Interviewer: The target is a DUF1493 family protein from an unclassified Caulobacter.

Target sequence: MSREEARDRVVAKLRELTFLKDKPIADDTEVYADLAIDGDDLEDLALWMARTFGVDVSRAELGRFAPEAGKPALGWFGLRAYKSLTVADLLDAVETKRWPAR

Starting nanobody, numbered sequentially along the chain: QVQLVESGGGSVQAGGSLRLSCAASGYTYSIKAIAWFRQAPGKGDERVAVIVTSTGATNYADSVKGRFTISQDNAKNTVYLQMNSLKPEDTALYYCASARRSGGPDGFDNWGQGTQVTVSS

Structure prediction before any mutation:
């Protein structure tokens, strides 16, 4: 599968998961900061990456990248430092078969 | 469960403004997003604005961009829709809904009863 083919599939999945349907999606687009994908939706993304591309997510620490499901952020608009996770990082994970490290 | 109660509807002349409120209660930690929808007579539902509660990120329908603003007050578990430059075409039943997951059609699983907005010429 080419990187461009993987990108098309990743972008389509991100479109499905985000409430921000009009947001442009480029390689530098942030999964959390730009698309607000967190909690169960981020977990669904990781599992979908594993199913679709064979990405190893067994050691994924999703809470490093976004608030976890069922756990409140600091208030509704919580200010926590989350590690960057971009579309490019997801495409790199498809190539390496490993979810991005801490 | 989550309960949503809308308020702030009413009648206004074209060019006017209204502010709607959506007060959330119950298990509000489960809420990932709150959206405002509207239903005009003889038309389907339209999602006019959404806010993602964790980030404050927003999205708007093209029909209301630049005129409507969605916002939240975390201390009151309340989401607002500020509607400016109202047009007769904005006449509708406005209601809020909450979602626990992604923005697909089945993502909004709790709905308010709605508040009527009427904009006259």
């Amino acid at each position: 599968m080419s990187r461009e083919e993987a990108r098309d599939r990743v972008v389509a999945k991100l479109r499905e998961l985000t409430f921000l349907k009009d947001k442009p999606i480029a390689d530098d687009t942030e999964v959390y900061a730009d698309l607000a994908i967190d909690g169960d939706d981020l977990e669904d993304l990781a599992l979908w990456m594993a199913r679709t591309f064979g990405v190893d997510v067994s050691r994924a620490e999703l809470g490093r990248f976004a608030p976890e499901a069922g756990k409140p952020a600091l208030g509704w608009f919580g200010l926590r430092a989350y590690k960057s996770l971009t579309v490019a990082d997801l495409l790199d994970a498809v190539e390496t078969k490993r979810w991005p490290a801490r | 469960q989550v309960q949503l109660v809308e308020s702030g509807g009413g009648s206004v002349q074209a060019g006017g403004s209204l502010r709607l409120s959506c007060a959330a209660s119950g298990y509000t930690y489960s809420i990932k997003a709150i959206a405002w929808f509207r239903q005009a007579p003889g038309k389907g539902d339209e999602r006019v604005a959404v806010i993602v509660t964790s980030t404050g990120a927003t999205n708007y329908a093209d029909s209301v961009k630049g005129r409507f603003t969605i916002s939240q007050d975390n201390a009151k578990n309340t989401v607002y829709l500020q509607m400016n430059s109202l047009k007769p075409e904005d006449t509708a039943l406005y209601y809020c809904a909450s979602a626990r997951r992604s923005g697909g059609p089945d993502g909004f699983d709790n709905w308010g009863q709605g508040t009527q907005v009427t904009v006259s010429s």

Designer: Every structure and every effect on binding here comes from computation, with nothing measured in an experiment.

Interviewer: The first variant edits the nanobody's CDR2: V to A at position 52 and T to I at position 55. V52 rests against the target's F19 and A36, and T55 against its Y32. What happens?

Designer: The pair is predicted to boost binding and becomes the baseline. A52 only grazes the target's A36, while I55 covers both Y32 and A36, although the binder's S54 loses its hydrogen bond to the target's D38. Isoleucine plausibly suits this nonpolar patch, but neither edit can be credited alone.

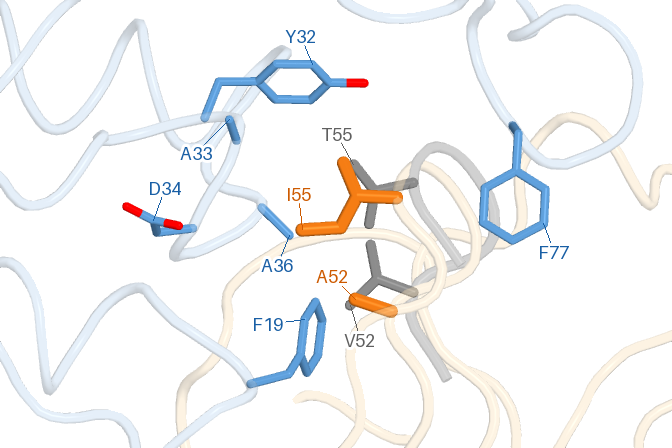
V to A at 52 and T to I at 55 near the target's F19, Y32 and A36, with old side chains gray, new ones orange and target residues blue. These views use one predicted model apiece and draw its polar contacts as dashes; a bond that most other predictions lack is treated as absent in the text.

Interviewer: What about I to V at position 55, with G to E at position 103 in CDR3? I55 has those contacts with Y32 and A36, and G103 skims the target's E16 and D41.

Designer: Predicted affinity falls, and the model cannot place the nanobody reliably. Valine may offer too little nonpolar surface, or glutamate may be repelled by the nearby acids.

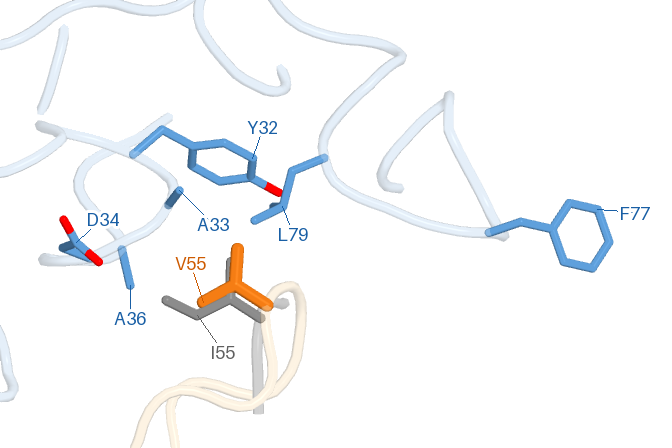
I to V at 55, beside the target's Y32 and A36.

Interviewer: Next are N to G at position 59 in CDR2 and R to I at position 101 in CDR3. N59 touches the target's L20, and R101 forms salt bridges with its D40 and D44.

Designer: This variant is predicted to bind far more weakly, with no dependable binding mode. Isoleucine cannot pair with aspartates, and glycine has no side chain to offer L20. Either loss could be responsible.

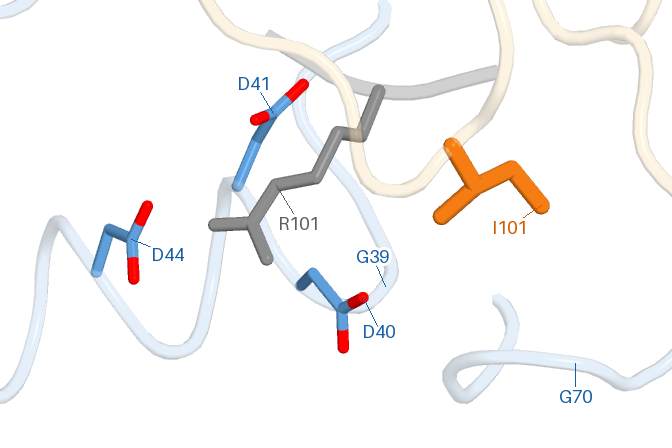
R to I at 101, laid onto the earlier design's pose near the target's D40, D41 and D44.

Interviewer: And A to F at position 99, where the CDR3 alanine sits against the target's F19?

Designer: That is predicted to be severely damaging, leaving the arrangement of the complex uncertain. Aromatic rings can pack well together, but several binder residues already surround F19, so there is probably no room for another ring.

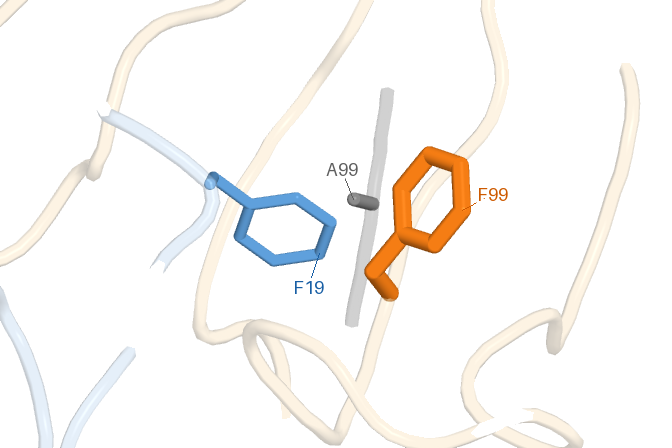
A to F at 99, next to the target's F19.

Interviewer: A33 in CDR1 also touches the target's F19. How does A to S at position 33 fare?

Designer: Predicted affinity falls sharply, and no trustworthy pose emerges. The added hydroxyl may crowd the ring, or be buried without a hydrogen-bonding partner.

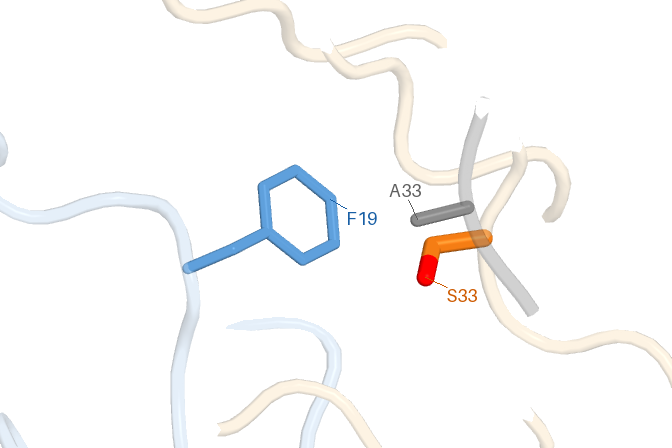
A to S at 33, next to the target's F19.

Interviewer: Consider I to T at position 55 with G to S at position 103. The isoleucine lies on the target's Y32 and A36, and the glycine is at the fringe of E16 and D41.

Designer: Together they are predicted to diminish binding. T55 keeps the same partners, and S103 brushes the target's L17, D41 and D44. The binder's N59 gains a hydrogen bond to the backbone of the target's D22, while A57 leaves the target's L20. Threonine may cover the nonpolar patch less well, or the loop may need glycine's flexibility.

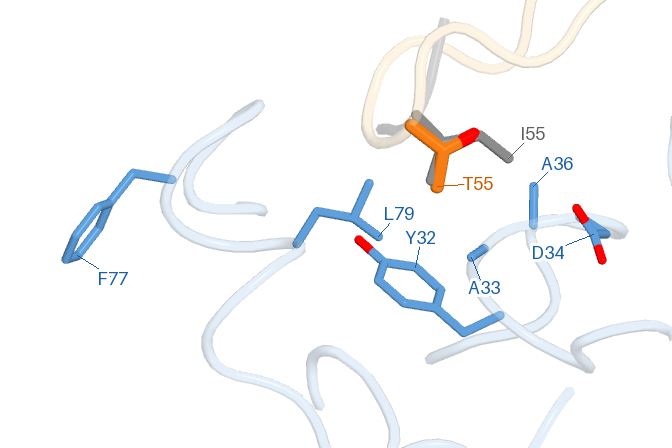
I to T at 55, beside the target's Y32 and A36.

Interviewer: T53 in CDR2 has no consistent contact with the target. What does T to Q at position 53 do?

Designer: It is predicted to destabilize the complex. Q53 finds no lasting partner either. The binder's K32 now lies against the target's D38, and its Y29 loses the target's P72. The effect may be indirect, since the contacts give no clear explanation.

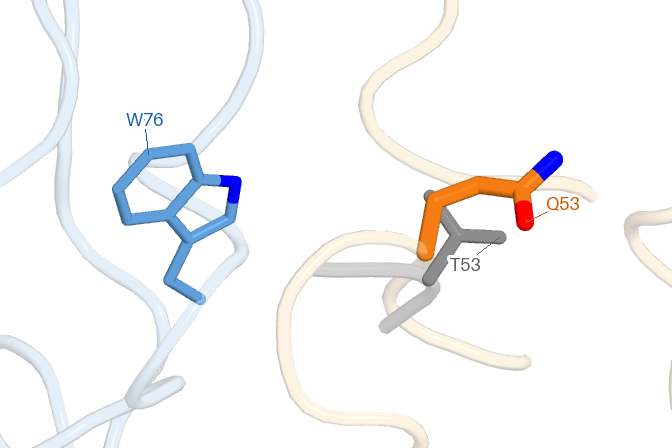
T to Q at 53, with the target's W76.

Interviewer: Now take V to M at position 50 with T to E at position 53, both in CDR2. In the baseline, V50 only lightly touches the target's F19, and T53 has no regular partner.

Designer: The combination is predicted to diminish binding greatly, and its pose is unresolved. Methionine could crowd F19, while glutamate brings negative charge toward an acidic target. Their effects cannot be separated.

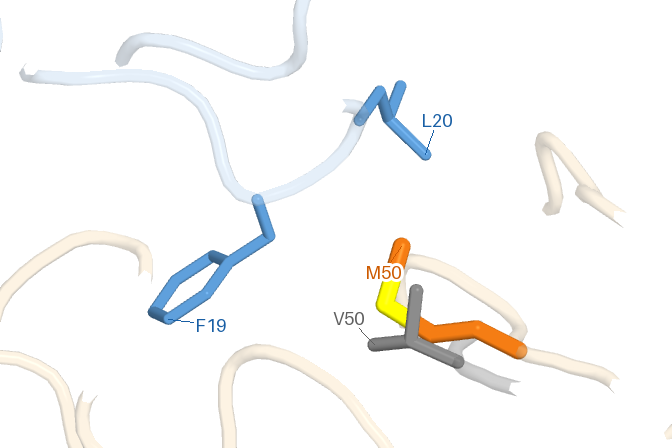
V to M at 50, near the target's F19 and L20.

Interviewer: F108 in CDR3 meets the target's F19. What comes of F to L at position 108?

Designer: Predicted affinity falls steeply, with no reliable placement. Leucine is still hydrophobic, so the ring's shape or reach probably matters, either for meeting F19 or for supporting CDR3.

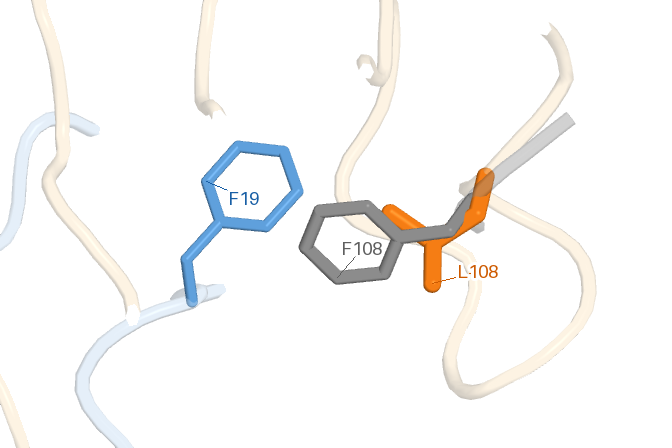
F to L at 108, next to the target's F19.

Interviewer: How about S to F at position 54 and N to Y at position 59? In CDR2, S54 skims the target's Y32, A36 and D38, and N59 rests on its L20.

Designer: This variant is predicted to bind much more weakly, and the model settles on no convincing complex. One or both rings may be too bulky for the space between CDR2 and the target.

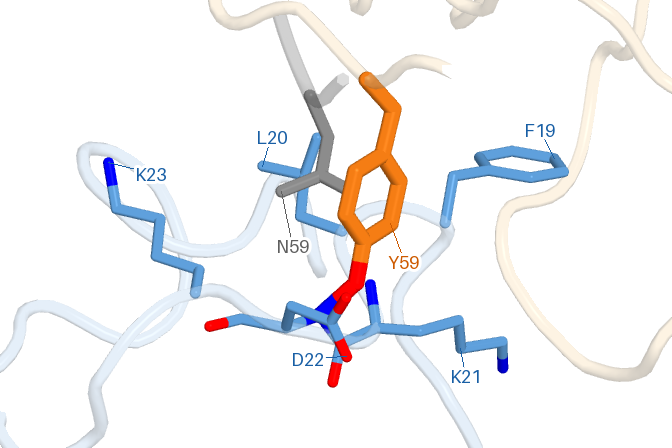
N to Y at 59, alongside the target's F19 through K23.

Interviewer: Back to the binder ring that touches the target's F19: what about F to V at position 108?

Designer: It is predicted to diminish binding. V108 makes no sustained contact with the target, probably because it is too short. Both aliphatic replacements point to a preference for phenylalanine, though the contacts don't explain why leucine fares worse than valine.

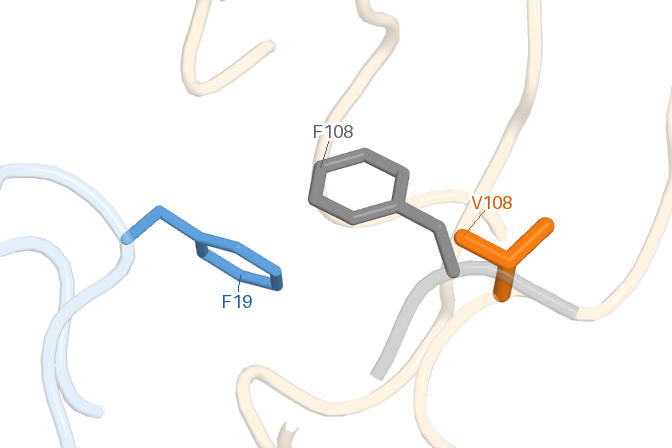
F to V at 108, with the target's F19.

Interviewer: Then there is Y to W at position 29 in CDR1, with F to T at position 108. Y29 lies on the target's P72, and F108 on its F19.

Designer: These edits are predicted to destabilize the complex severely, leaving no credible pose. Given the other variants at 108, losing that ring is a likely cause. Tryptophan's own effect remains unknown.

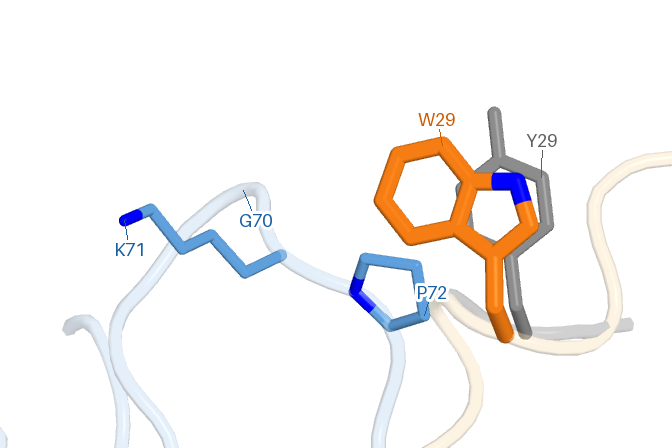
Y to W at 29, near the target's G70, K71 and P72.

Interviewer: The backbone of S102 in CDR3 hydrogen-bonds to the target's D41. What follows from S to A at position 102?

Designer: Predicted affinity rises, and this becomes the baseline. A102 keeps that bond, which needs no side chain, and nestles against the target's L17, T18 and F19. The binder's G103 adds a backbone hydrogen bond to D41. Dropping the hydroxyl probably lets the loop settle closer to this largely nonpolar stretch.

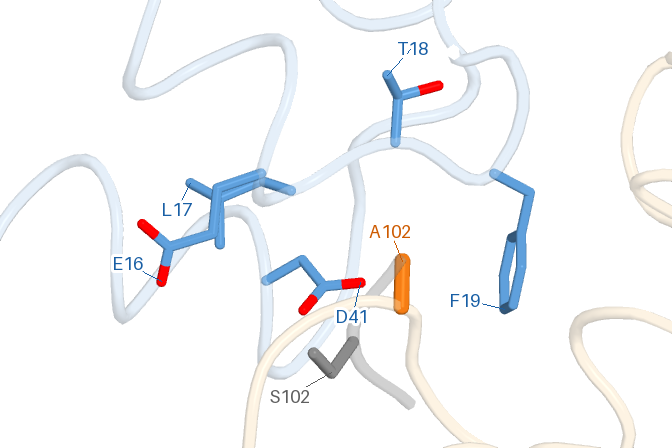
S to A at 102, among the target's L17, T18, F19 and D41.

Interviewer: In this baseline, the binder's S54 leans on the target's Y32. And S to N at position 54?

Designer: It is predicted to be tolerated, with essentially no change, so the baseline stays. N54 touches the target's Y32 and A73, and hydrogen-bonds to D38 and the backbone of A36. Those bonds may only repay the cost of stripping water from the polar groups.

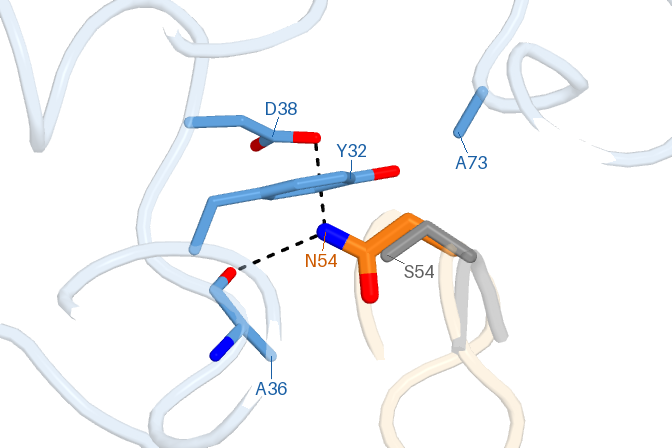
S to N at 54, among the target's Y32, A36, D38 and A73.

Interviewer: Suppose S to N at position 54 comes with T to A at position 58, also in CDR2. S54 contacts the target's Y32, and T58 just reaches its L20.

Designer: That variant is predicted to bind more tightly, and both edits enter the baseline. N54 makes the same hydrogen bonds and lies against the target's Y32 and A36. A58 still only grazes L20, but the neighboring N59 now touches the target's D22 and hydrogen-bonds to the backbone of K21 and D22. Since N54 alone is neutral, A58 appears to make the difference, at least alongside N54, perhaps by letting the strand adjust.

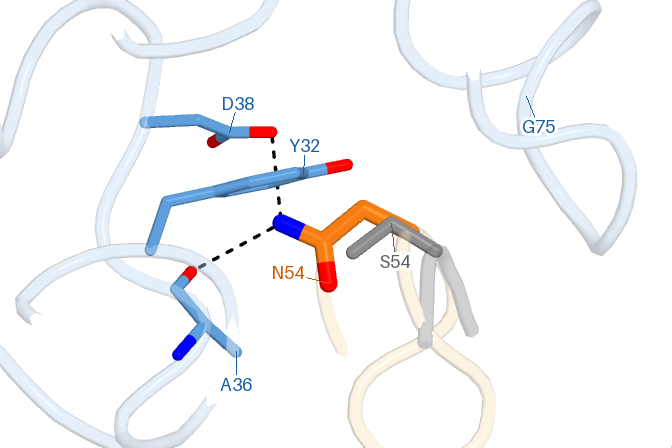
S to N at 54, among the target's Y32, A36, D38 and G75.

Interviewer: What about A to G at position 33, where the binder's methyl group meets the target's F19?

Designer: This is predicted to be advantageous, and it joins the baseline. G33 has only a faint contact with F19, and the binder's N59 loses its hydrogen bonds to the target's backbone, so the contacts don't explain the gain. With serine unfavorable and glycine favorable, my inference is that F19 needs room here.

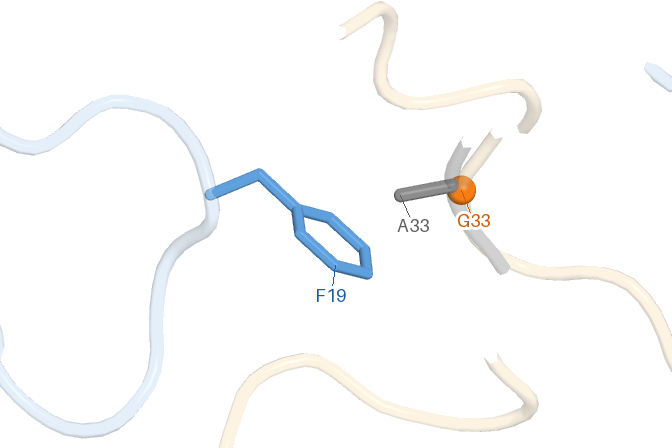
A to G at 33, next to the target's F19.

Interviewer: A57 in CDR2 rests on the target's L20. How does A to S at position 57 compare?

Designer: Predicted affinity holds about steady, and the baseline is kept. S57 touches L20 as well, so this spot seems to accept a small side chain with or without a hydroxyl.

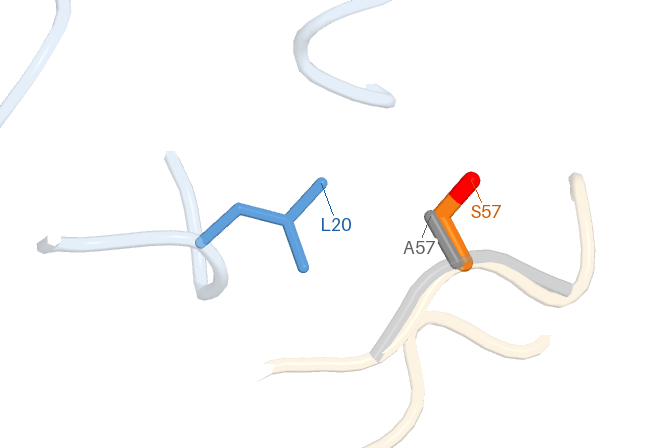
A to S at 57, next to the target's L20.

Interviewer: And I to D at position 55, replacing the binder side chain that covers the target's Y32 and A36?

Designer: It is predicted to be highly damaging, and the nanobody shifts. D55 forms a salt bridge with the target's K23. The binder's K32 bonds to the target's D41 and A36 backbone, and A52 meets L20. However, N54 loses its hydrogen bonds to A36 and D38, and A57 comes off L20. A charge probably suits the nonpolar patch poorly, and the new contacts do not compensate.

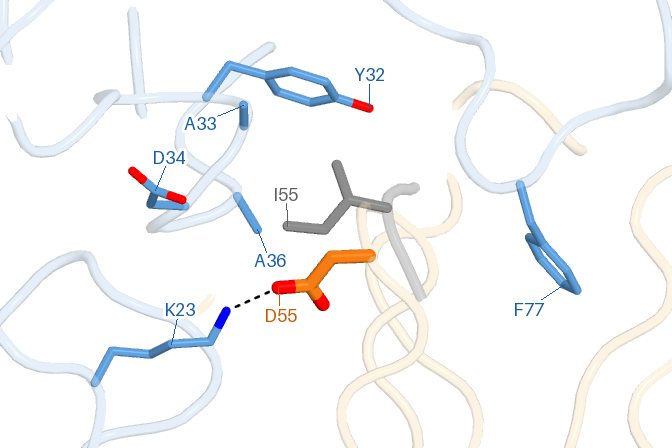
I to D at 55, with the target's K23, Y32 and A36.

Interviewer: Now A to S at position 57 comes with P to D at position 105 in CDR3. A57 touches the target's L20, while P105 has no persistent contact.

Designer: The pair is predicted to leave binding about the same, so neither is adopted. S57 stays on L20, and D105 finds no steady partner, perhaps because it faces solvent. The binder's N59 regains its hydrogen bonds to the backbone of the target's K21 and D22, with no evident benefit.

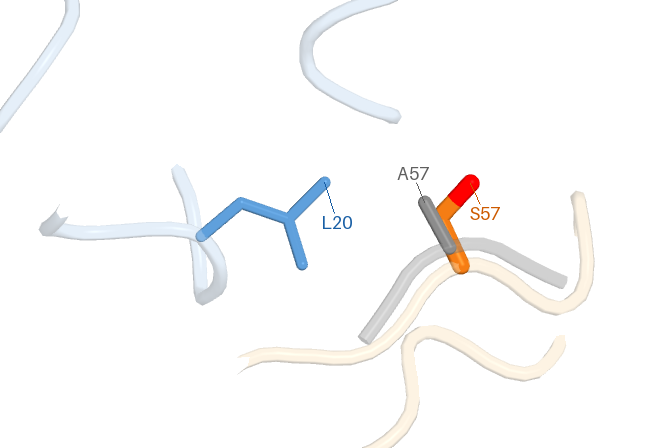
A to S at 57, beside the target's L20.

Interviewer: Which design comes out best overall?

Designer: The baseline carrying G33, A52, N54, I55, A58 and A102. It is predicted to bind far more tightly than the start, with a confidently modelled interface.

Final sequence: QVQLVESGGGSVQAGGSLRLSCAASGYTYSIKGIAWFRQAPGKGDERVAVIATNIGAANYADSVKGRFTISQDNAKNTVYLQMNSLKPEDTALYYCASARRAGGPDGFDNWGQGTQVTVSS

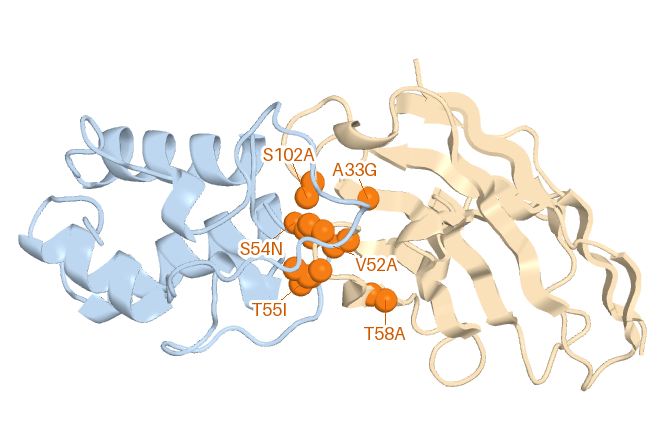
The whole final complex, with the target pale blue, the binder pale orange and side chains that differ from the start as orange spheres.

Interviewer: So what does this target want from a binder?

Designer: The predictions favor a close but uncrowded fit around the target's F19, lined by the binder's K32, V50, A99, A102 and F108. They prefer glycine at 33, alanine at 99 and 102, and the aromatic ring at 108.

In CDR2, they favor nonpolar isoleucine at 55 against the target's Y32 and A36, and N54 bonding to the A36 backbone and D38, accompanied by alanine at 58. A small residue at 57 serves the target's L20. The final model also has the binder's Y29 on the target's P72, and T53 with CDR1 and framework residues around its W76, though the value of these contacts is not isolated.

The target's acids meet positive partners: K32 pairs with D38, R101 with D41 and D44, and K65 with D22. The backbone at 102 and 103 also bonds to D41. These look worth keeping, although none is tested alone.

The predictions disfavor bulk at 99, a hydroxyl at 33 or 102, glutamine at 53, aspartate at 55 and smaller aliphatic side chains at 108. They also caution against judging an edit by its new hydrogen bonds, which can appear without any rise in predicted affinity.